# A helical minibinder against an Anopheles globin

The binder covered a largely helical surface of a globin domain-containing protein from Anopheles. Small and hydrophobic side chains ran along a helix near the target's amino terminus, flanked by charged residues, a second helical segment and a loop. Structures and outcomes here were all predicted by computation, and none was measured in an assay.

Target sequence: MADSTGLSAAEKISLFSAWGLIRKDLDVHGRNMLLLLFQKYPHYTDYFDFTDDTKADSLVDNKSLFAQSIHIVKALGSLIEYGLKDTRLFHETLKRIARWHEQRNVYGCDVLIIGEVMLTYLTQTLGRQTPAMLGDAFQKLFQTISYRFPAGPAE

Starting binder sequence: MSSSEKLVNYLRSVYRSLKETKDADRAERRIEGIRFVFGSEDEMPKEVRRIYRAFKKLYREIIG

This is the structural model for those sequences.
């Protein structure tokens, strides 16, 4: 039985446990998730300003990218590590995340694409030890997040 | 199958996988995950508590 997060107990266990496996290197994983996003969907580079790090020779070394990736994984971590056991906090955190993206043309479909890429990355990173319910958990989490974003351009 | 039966079957399958792989880090993360969702051992449903104790025993055996 899922609560208002959209996740069952087994899904929450799977997601929290998988997140725990990457927690100590979250800065590396966050950068690599964004790099994978740009590899699969190059137009998302337009949503980020990489010119602030004028000393970077490549995206791998770009500190503006690195800083932005940290913010993304910290927001996701707060939903997982705090929000999944406190549904009021979960939904307040979602409101804040969605508000932060107002005026940036980020829609629900973009959230689902980012979730797909992050799941692909986690599955590659965890390999054969990927929890069987991680896929379902991640898809449900990002579906719930996506509902807080506009379906398309404002009319 | 009830939501409770699905959870127990899932946890049993995870236990068997960890017993074969002997992955201490993953076992510890599972222990943490169960505690995260259900709280203290005394607050766990009986079937979950039994499996939780099995995970703790497996972890201790792995790290020996």
């Amino acid at each position: 039985m899922a609560d208002s997060t959209g996740l069952s107990a087994a899904e929450k266990i799977s997601l929290f446990s998988a997140w725990g496996l990457i927690r100590k290197d979250l800065d590396v994983h966050g950068r690599n998730m964004l790099l994978l996003l740009f590899q699969k969907y190059p137009h998302y580079t337009d949503y980020f300003d990489f010119t602030d790090d004028t000393k970077a020779d490549s995206l791998v070394d770009n500190k503006s990218l690195f800083a932005q990736s940290i913010h993304i994984v910290k927001a996701l971590g707060s939903l997982i590590e705090y929000g999944l056991k406190d549904t009021r906090l979960f939904h307040e955190t979602l409101k804040r995340i969605a508000r932060w993206h107002e005026q940036r043309n980020v829609y629900g479909c973009d959230v689902l694409i980012i979730g797909e890429v992050m799941l692909t990355y986690l599955t590659q990173t965890l390999g054969r030890q990927t929890p069987a319910m991680l896929g379902d958990a991640f898809q449900k989490l990002f579906q719930t997040i996506s509902y807080r974003f506009p379906a398309g351009p404002a009319e | 199958m009830s939501s409770s039966e699905k959870l127990v079957n899932y946890l049993r399958s995870v236990y068997r996988s960890l017993k074969e792989t002997k992955d201490a880090d993953r076992a510890e993360r599972r222990i943490e995950g169960i505690r995260f969702v259900f709280g203290s051992e005394d607050e766990m449903p009986k079937e979950v508590r039994r499996i939780y104790r099995a995970f703790k025993k497996l972890y201790r055996e792995i790290i020996g």

The binder had three helices, with the first two facing the target. Each variant was built on, and compared with, the best design so far, called the incumbent. All substitutions were in the binder, and residues of the target are identified as such.

## The first helix and the Phe36 patch

Leu11→Trp/Phe36→Tyr altered a first-helix leucine that grazed target Ile13 and a second-helix ring that rested against target Phe16, Glu81, Leu84 and Lys85. The variant scored below the starting design and was dropped. It could not be placed reliably on the target, so neither the bulkier tryptophan nor the added hydroxyl could be singled out.

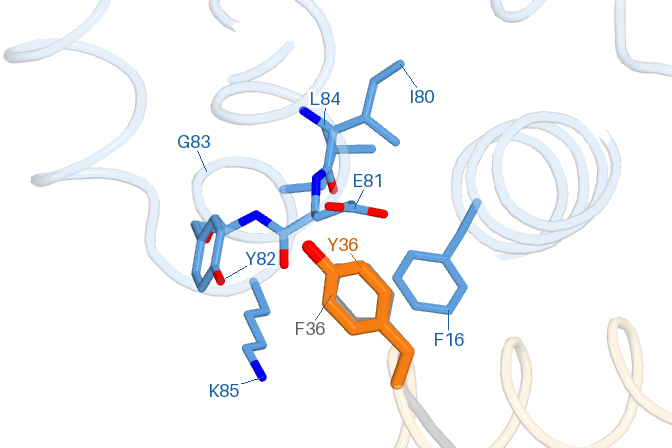
Phe36→Tyr, laid onto the earlier design's pose, with the old side chain gray, the new one orange and target residues including Phe16, Glu81, Leu84 and Lys85 blue. Only one of the repeated predictions is pictured each time, with dashes for its possible hydrogen bonds; the text counts only contacts that most of the models share.

Val14→Glu put a charge at a first-helix position with no consistent target contact. The score was essentially unchanged, and the incumbent stayed. Glu14 brushed target Pro131 and Ala132, binder Tyr10 reached target Ile13 and Ala132, and binder Arg30 hydrogen-bonded to the backbone of target Gln129, all without evident benefit.

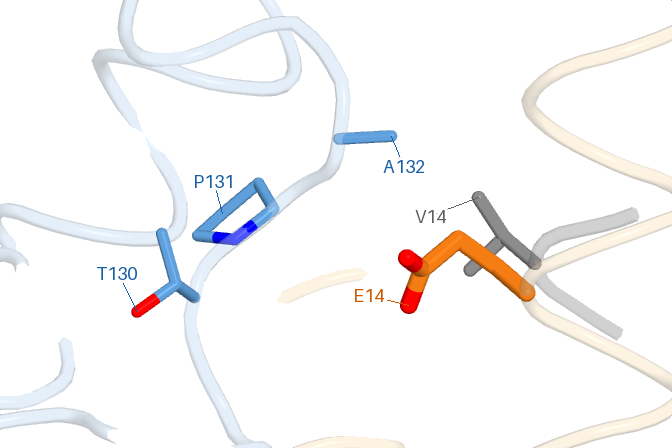
Val14→Glu beside target Thr130, Pro131 and Ala132.

Arg26→Thr/Phe36→Ser shortened two second-helix side chains: an arginine lying against target Leu21 and Gln129, and the ring on the patch around target Phe16. This pair was inferior by the score and was set aside. No dependable binding geometry emerged, perhaps because the small polar replacements covered much less surface.

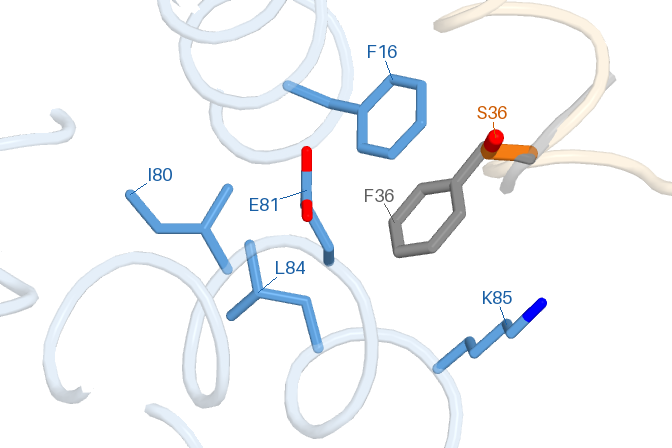
Phe36→Ser, laid onto the earlier design's pose, near target Phe16, Glu81, Leu84 and Lys85.

Ser3→Glu/Val14→Glu combined the earlier glutamate with replacement of a first-helix serine that touched target Met1 and hydrogen-bonded to its backbone. The variant scored above the incumbent and replaced it. Glu3 kept the contact but lost the bond, while Glu14 and binder Arg30 bonded to the backbones of target Ala132 and Gln129, respectively. Since Val14→Glu alone had been neutral, the gain probably came from Glu3 or from the combination.

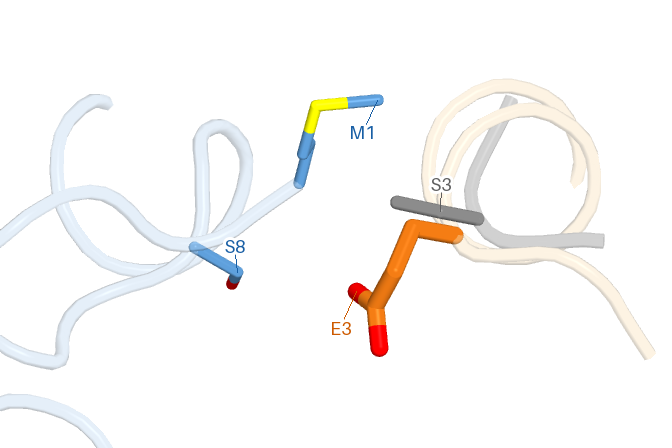
Ser3→Glu beside target Met1 and Ser8.

## The middle of the second helix

Arg30→His replaced a residue that lay against target Ser17 and Pro131 and bonded to the backbone of target Gln129. The substitution was expected to enhance affinity and was carried forward. His30 only skimmed target Ile13 and Ser17, so the contacts did not explain the gain. A shorter, mostly neutral side chain may have been easier to accommodate.

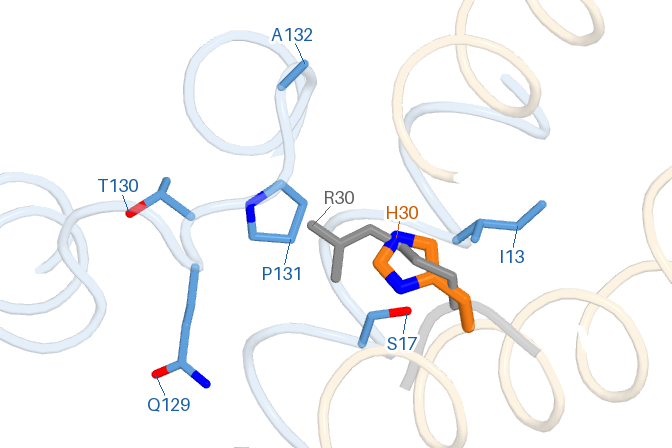
Arg30→His with target Ile13, Ser17, Gln129 and Pro131.

In Arg29→His/Gly33→Leu, the original arginine had covered target Ser17, Gly20 and Leu21, bonding to Ser17 through its own backbone and sitting near the like charge of target Arg23. The glycine had lightly touched target Ile13, Phe16 and Ser17. The variant scored far below the incumbent and was discarded. Its position on the target was uncertain. Leucine may have been too large where the helices approached closely, although loss of the arginine could also have mattered.

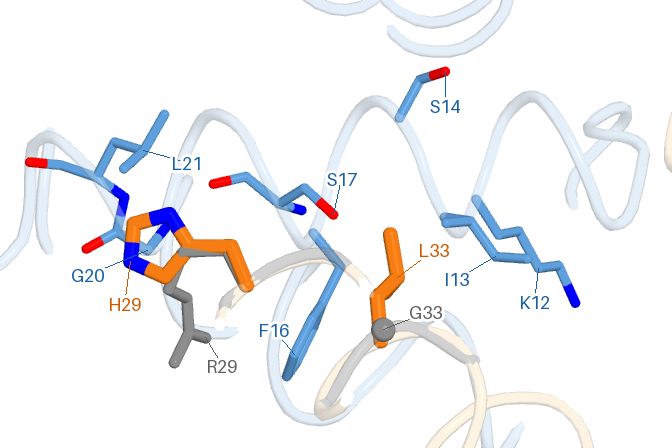
Arg29→His/Gly33→Leu, laid onto the earlier design's pose, near target Ile13, Phe16, Ser17, Gly20 and Leu21.

## The alanine pair and the interface margins

Leu7→Lys/Asp23→Glu changed a first-helix leucine seated on target Ala9 and Ala10 and a loop aspartate hydrogen-bonded to target Gln129. A large reduction in affinity was predicted, and the incumbent was retained. Lys7 hardly reached the alanines, Glu23 touched Gln129 without the bond, and binder Phe38 lost target Ala9. A charged side chain was plausibly a poor match for the methyl groups, but the two effects were not separated.

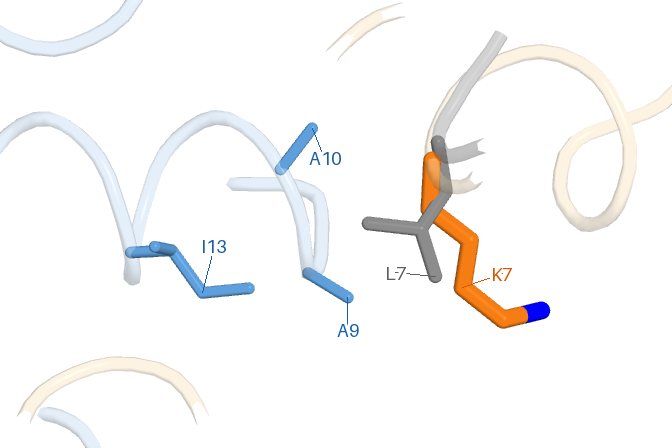
Leu7→Lys facing target Ala9, Ala10 and Ile13.

Ile34→Leu/Val37→Ala modified two second-helix residues. The isoleucine had glanced off target Ile13, and the valine had nestled against target Ala9, Lys12 and Ile13. By the score, the result was greatly inferior, and it was not kept. No reliable complex was predicted. Trimming the valine may have left a hydrophobic gap that the reshaped residue 34 could not fill.

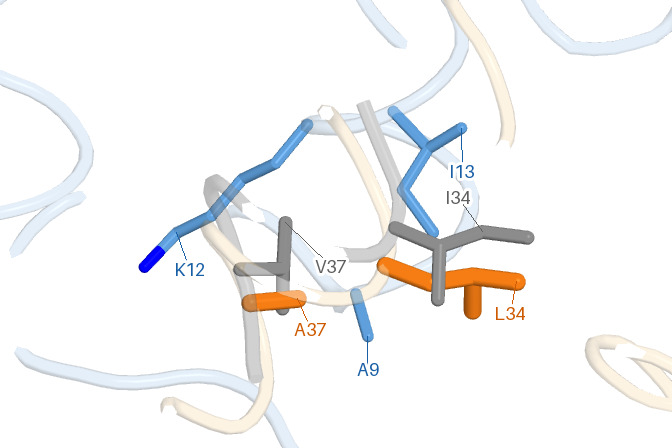
Ile34→Leu/Val37→Ala near target Ala9, Lys12 and Ile13.

Arg26→Ala/Phe36→His removed the arginine's reach along target Gln129 and put a more polar ring on the patch around target Phe16. This variant ranked far below the incumbent, which remained. Ala26 scarcely met Gln129, and His36 bonded to the backbone of target Ile80 but lost target Leu84. Binder Arg29 shifted off target Leu21, while binder Glu32 formed a salt bridge with target Arg23. The new polar interactions apparently did not compensate for the lost packing.

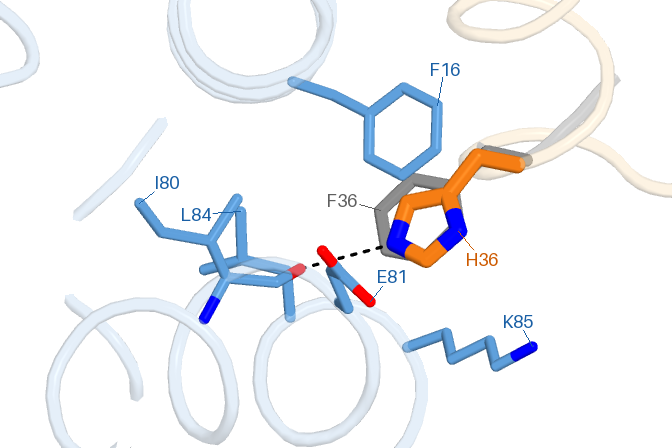
Phe36→His among target Phe16, Ile80, Glu81, Leu84 and Lys85.

Leu7→Val/Asp25→Glu shortened the side chain on target Ala9 and Ala10 and lengthened a second-helix aspartate that just reached target Leu21. The pair was superior by the score and became the incumbent. Val7 preserved both alanine contacts, and binder Leu11 settled against target Ile13. Glu25 lay along target Leu21 and formed a salt bridge with target Lys24. Its extra methylene probably supplied the reach, although the valine may have shared the credit.

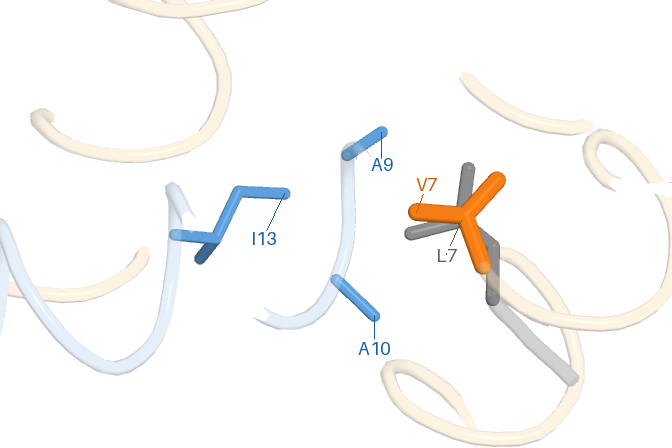
Leu7→Val facing target Ala9, Ala10 and Ile13.

## Side chains around target Ile13

Tyr10→Trp enlarged a first-helix ring that contacted target Ala10, Ile13, Ser14, Ala132 and Met133 and hydrogen-bonded to Ser14. It was expected to reduce affinity sharply and was rejected. Trp10 lost Ser14 and Ala132, binder Glu14 lost its bond to Ala132, and binder Leu11 left Ile13. A new bond from binder His30 to target Ser17 did not offset this. The larger ring, lacking a hydroxyl, probably fitted poorly between the target's helix and loop.

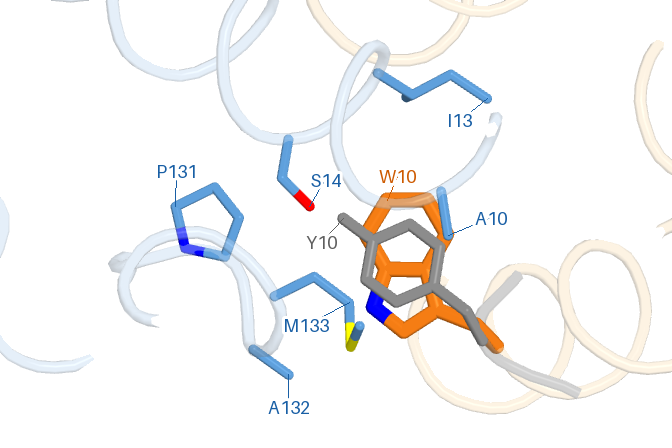
Tyr10→Trp among target Ala10, Ile13, Ser14, Ala132 and Met133.

Gly33→Ala/Ile63→Thr added a methyl group where glycine had grazed target Ile13 and Phe16, and altered a third-helix residue with no lasting target contact. The variant scored above the incumbent, and both substitutions were kept. Ala33 fitted against target Ile13, Phe16 and Ser17, although binder Arg29 lost its backbone bond to Ser17. Thr63 remained off the interface. Alanine was the likelier contributor, filling a small space and favoring a helix, but it was not tested alone.

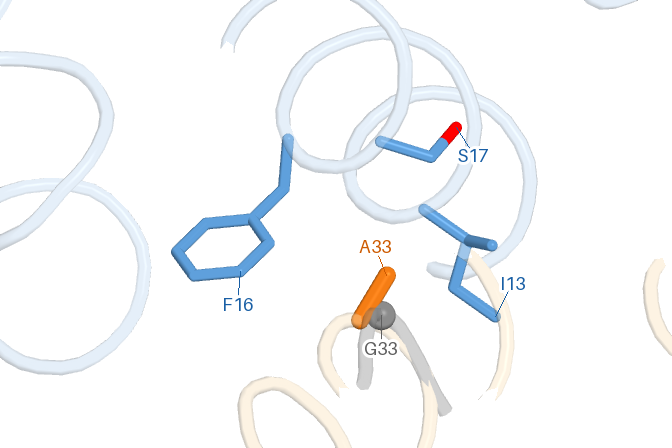
Gly33→Ala against target Ile13, Phe16 and Ser17.

Ala33→Ile/Phe36→Leu enlarged that alanine and replaced the neighboring ring on target Phe16, Glu81, Leu84 and Lys85 with an aliphatic group. The outcome was markedly inferior by the score, leaving the incumbent in place. The complex could not be modelled with confidence. As with leucine earlier, a large residue 33 may have pushed the helices apart, though loss of the aromatic ring was an alternative explanation.

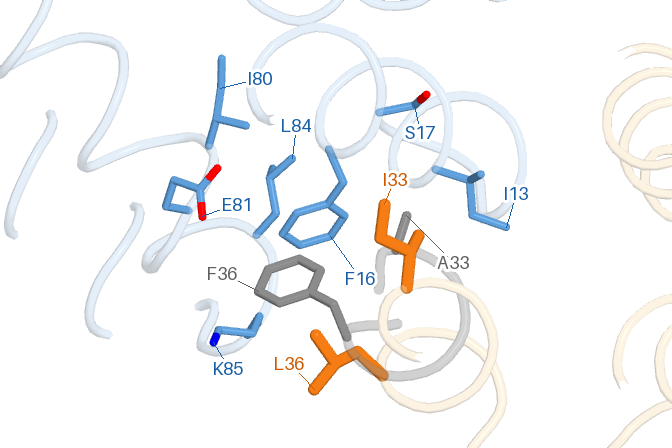
Ala33→Ile/Phe36→Leu near target Ile13, Phe16, Ser17, Glu81 and Leu84.

Phe38→Met exchanged a second-helix ring resting on target Ala9 for a flexible hydrophobic chain. Predicted affinity was enhanced, and the variant became the incumbent. Met38 and binder Ile34 both engaged target Ile13, while binder Leu11 withdrew from it. Binder Glu3 now touched target Ala9 and bonded to its backbone. The slimmer side chain may have allowed these neighbors to settle more favorably.

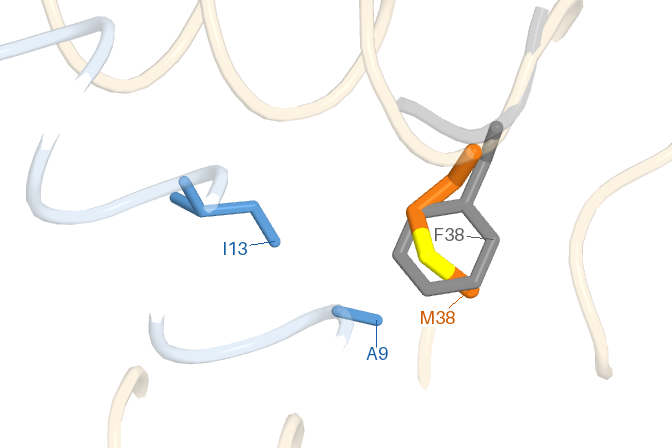
Phe38→Met beside target Ala9 and Ile13.

Glu3→Arg/Ile34→Phe reversed the charge of a residue bonded to the backbones of target Met1 and Ala9, and enlarged one lying on target Ile13. The score fell far below the incumbent's, and the pair was abandoned. Arg3 made only marginal contact with Met1, Phe34 had no persistent partner, and binder Met38 lost Ile13. Arginine cannot accept hydrogen bonds as a carboxylate does, and the ring may have disrupted packing, so either could have been responsible.

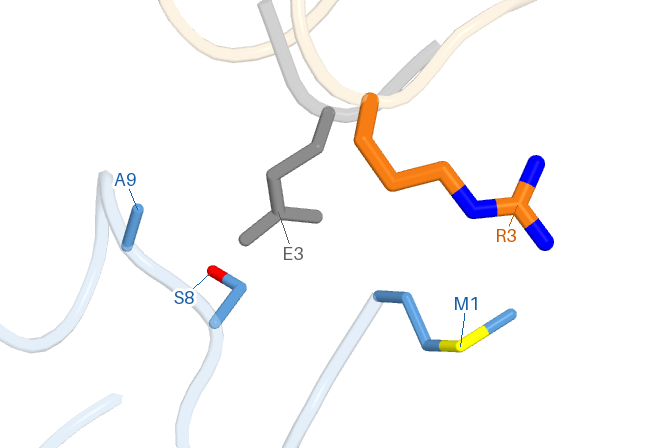
Glu3→Arg beside target Met1, Ser8 and Ala9.

## The target loop and the aromatic positions

Arg26→Phe put a ring in place of the arginine lying along target Gln129. It scored below the incumbent and was not adopted. Phe26 still touched Gln129, and binder Arg29 and His30 gained hydrogen bonds to target Ser17. However, binder Glu25 and Arg29 lost target Leu21, and binder Val7 lost target Ala9. Together with the threonine and alanine variants, this suggested that a long, flexible, polar side chain suited this edge.

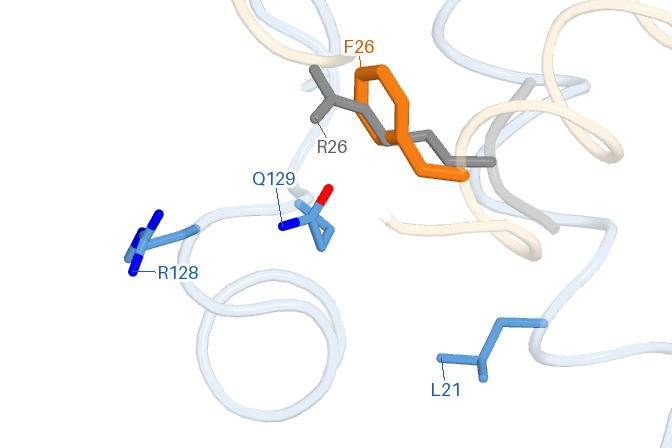
Arg26→Phe beside target Leu21, Arg128 and Gln129.

Tyr10→Ser kept a hydroxyl but removed the ring spanning target Ala10, Ile13, Ser14, Ala132 and Met133. Reduced affinity was expected, so the tyrosine stayed. Ser10 merely brushed Ala10 and Met133 and made no bond to Ser14, presumably because it was too short.

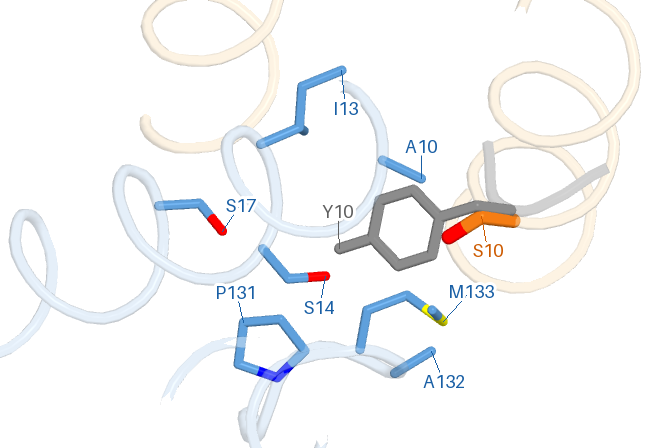
Tyr10→Ser among target Ala10, Ile13, Ser14, Ala132 and Met133.

Tyr10→His/Phe36→Tyr changed both the ring bonded to target Ser14 and the ring on the patch around target Phe16. The variant was inferior by the score, and the incumbent stood. His10 kept the hydrogen bond but no longer packed against target Ile13, Ser14 or Ala132. Tyr36 retained the phenylalanine's contacts and added bonds to the backbones of target Ile80, Glu81, Leu84 and Lys85. Lost coverage at position 10, or the cost of burying the hydroxyl at position 36, may have outweighed them.

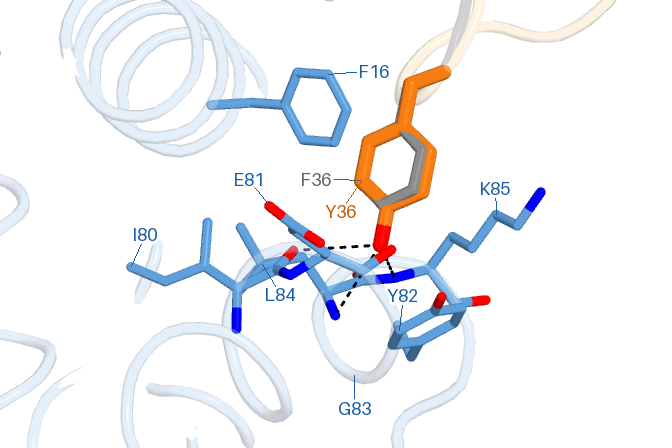
Phe36→Tyr among target Phe16, Ile80, Glu81, Leu84 and Lys85.

## The resulting design and the target's preferences

The best design overall was the Phe38→Met variant, carrying Ser3→Glu/Leu7→Val/Val14→Glu/Asp25→Glu/Arg30→His/Gly33→Ala/Phe38→Met/Ile63→Thr. It scored far above the starting design, and its interface was predicted with confidence.

Final binder sequence: MSESEKVVNYLRSEYRSLKETKDAERAERHIEAIRFVMGSEDEMPKEVRRIYRAFKKLYREITG

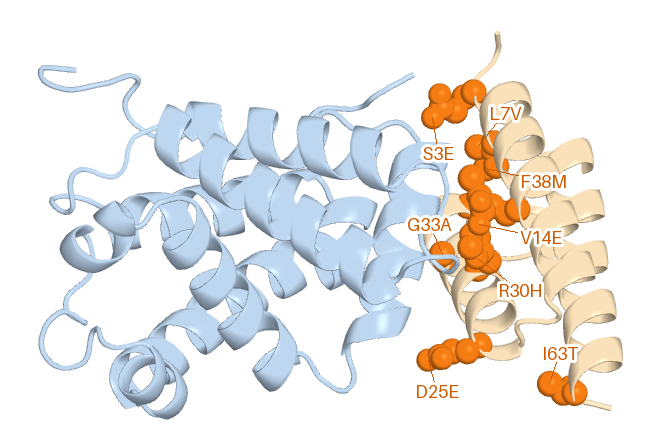
The whole final complex, with the target pale blue, the binder pale orange and the side chains that differ from the start shown as orange spheres.

The predictions favored a close hydrophobic fit around target Ala9, Ala10, Ile13 and Phe16, supplied by binder Val7, Ala33, Ile34, Val37 and flexible Met38. Two binder rings flanked this core. Tyr10 combined broad contact with a hydrogen bond to target Ser14, and outscored both larger and smaller replacements. Phe36 covered target Phe16 and Leu84, and every variant replacing it scored lower, although each carried a second substitution.

At the margins, the predictions favored binder glutamates reaching the target's backbone from position 3 and target Lys24 from position 25, while Glu14 was neutral on its own. They also favored Arg26 beside target Gln129 and His30 beside target Ser17 and Pro131. Paired substitutions gave more tentative grounds to retain binder Asp23 and Arg29 and to avoid positive charge at positions 3 and 7, bulk at 33 and 34, and truncation at 37. Across the variants, added hydrogen bonds were not expected to enhance affinity when they came at the expense of hydrophobic packing.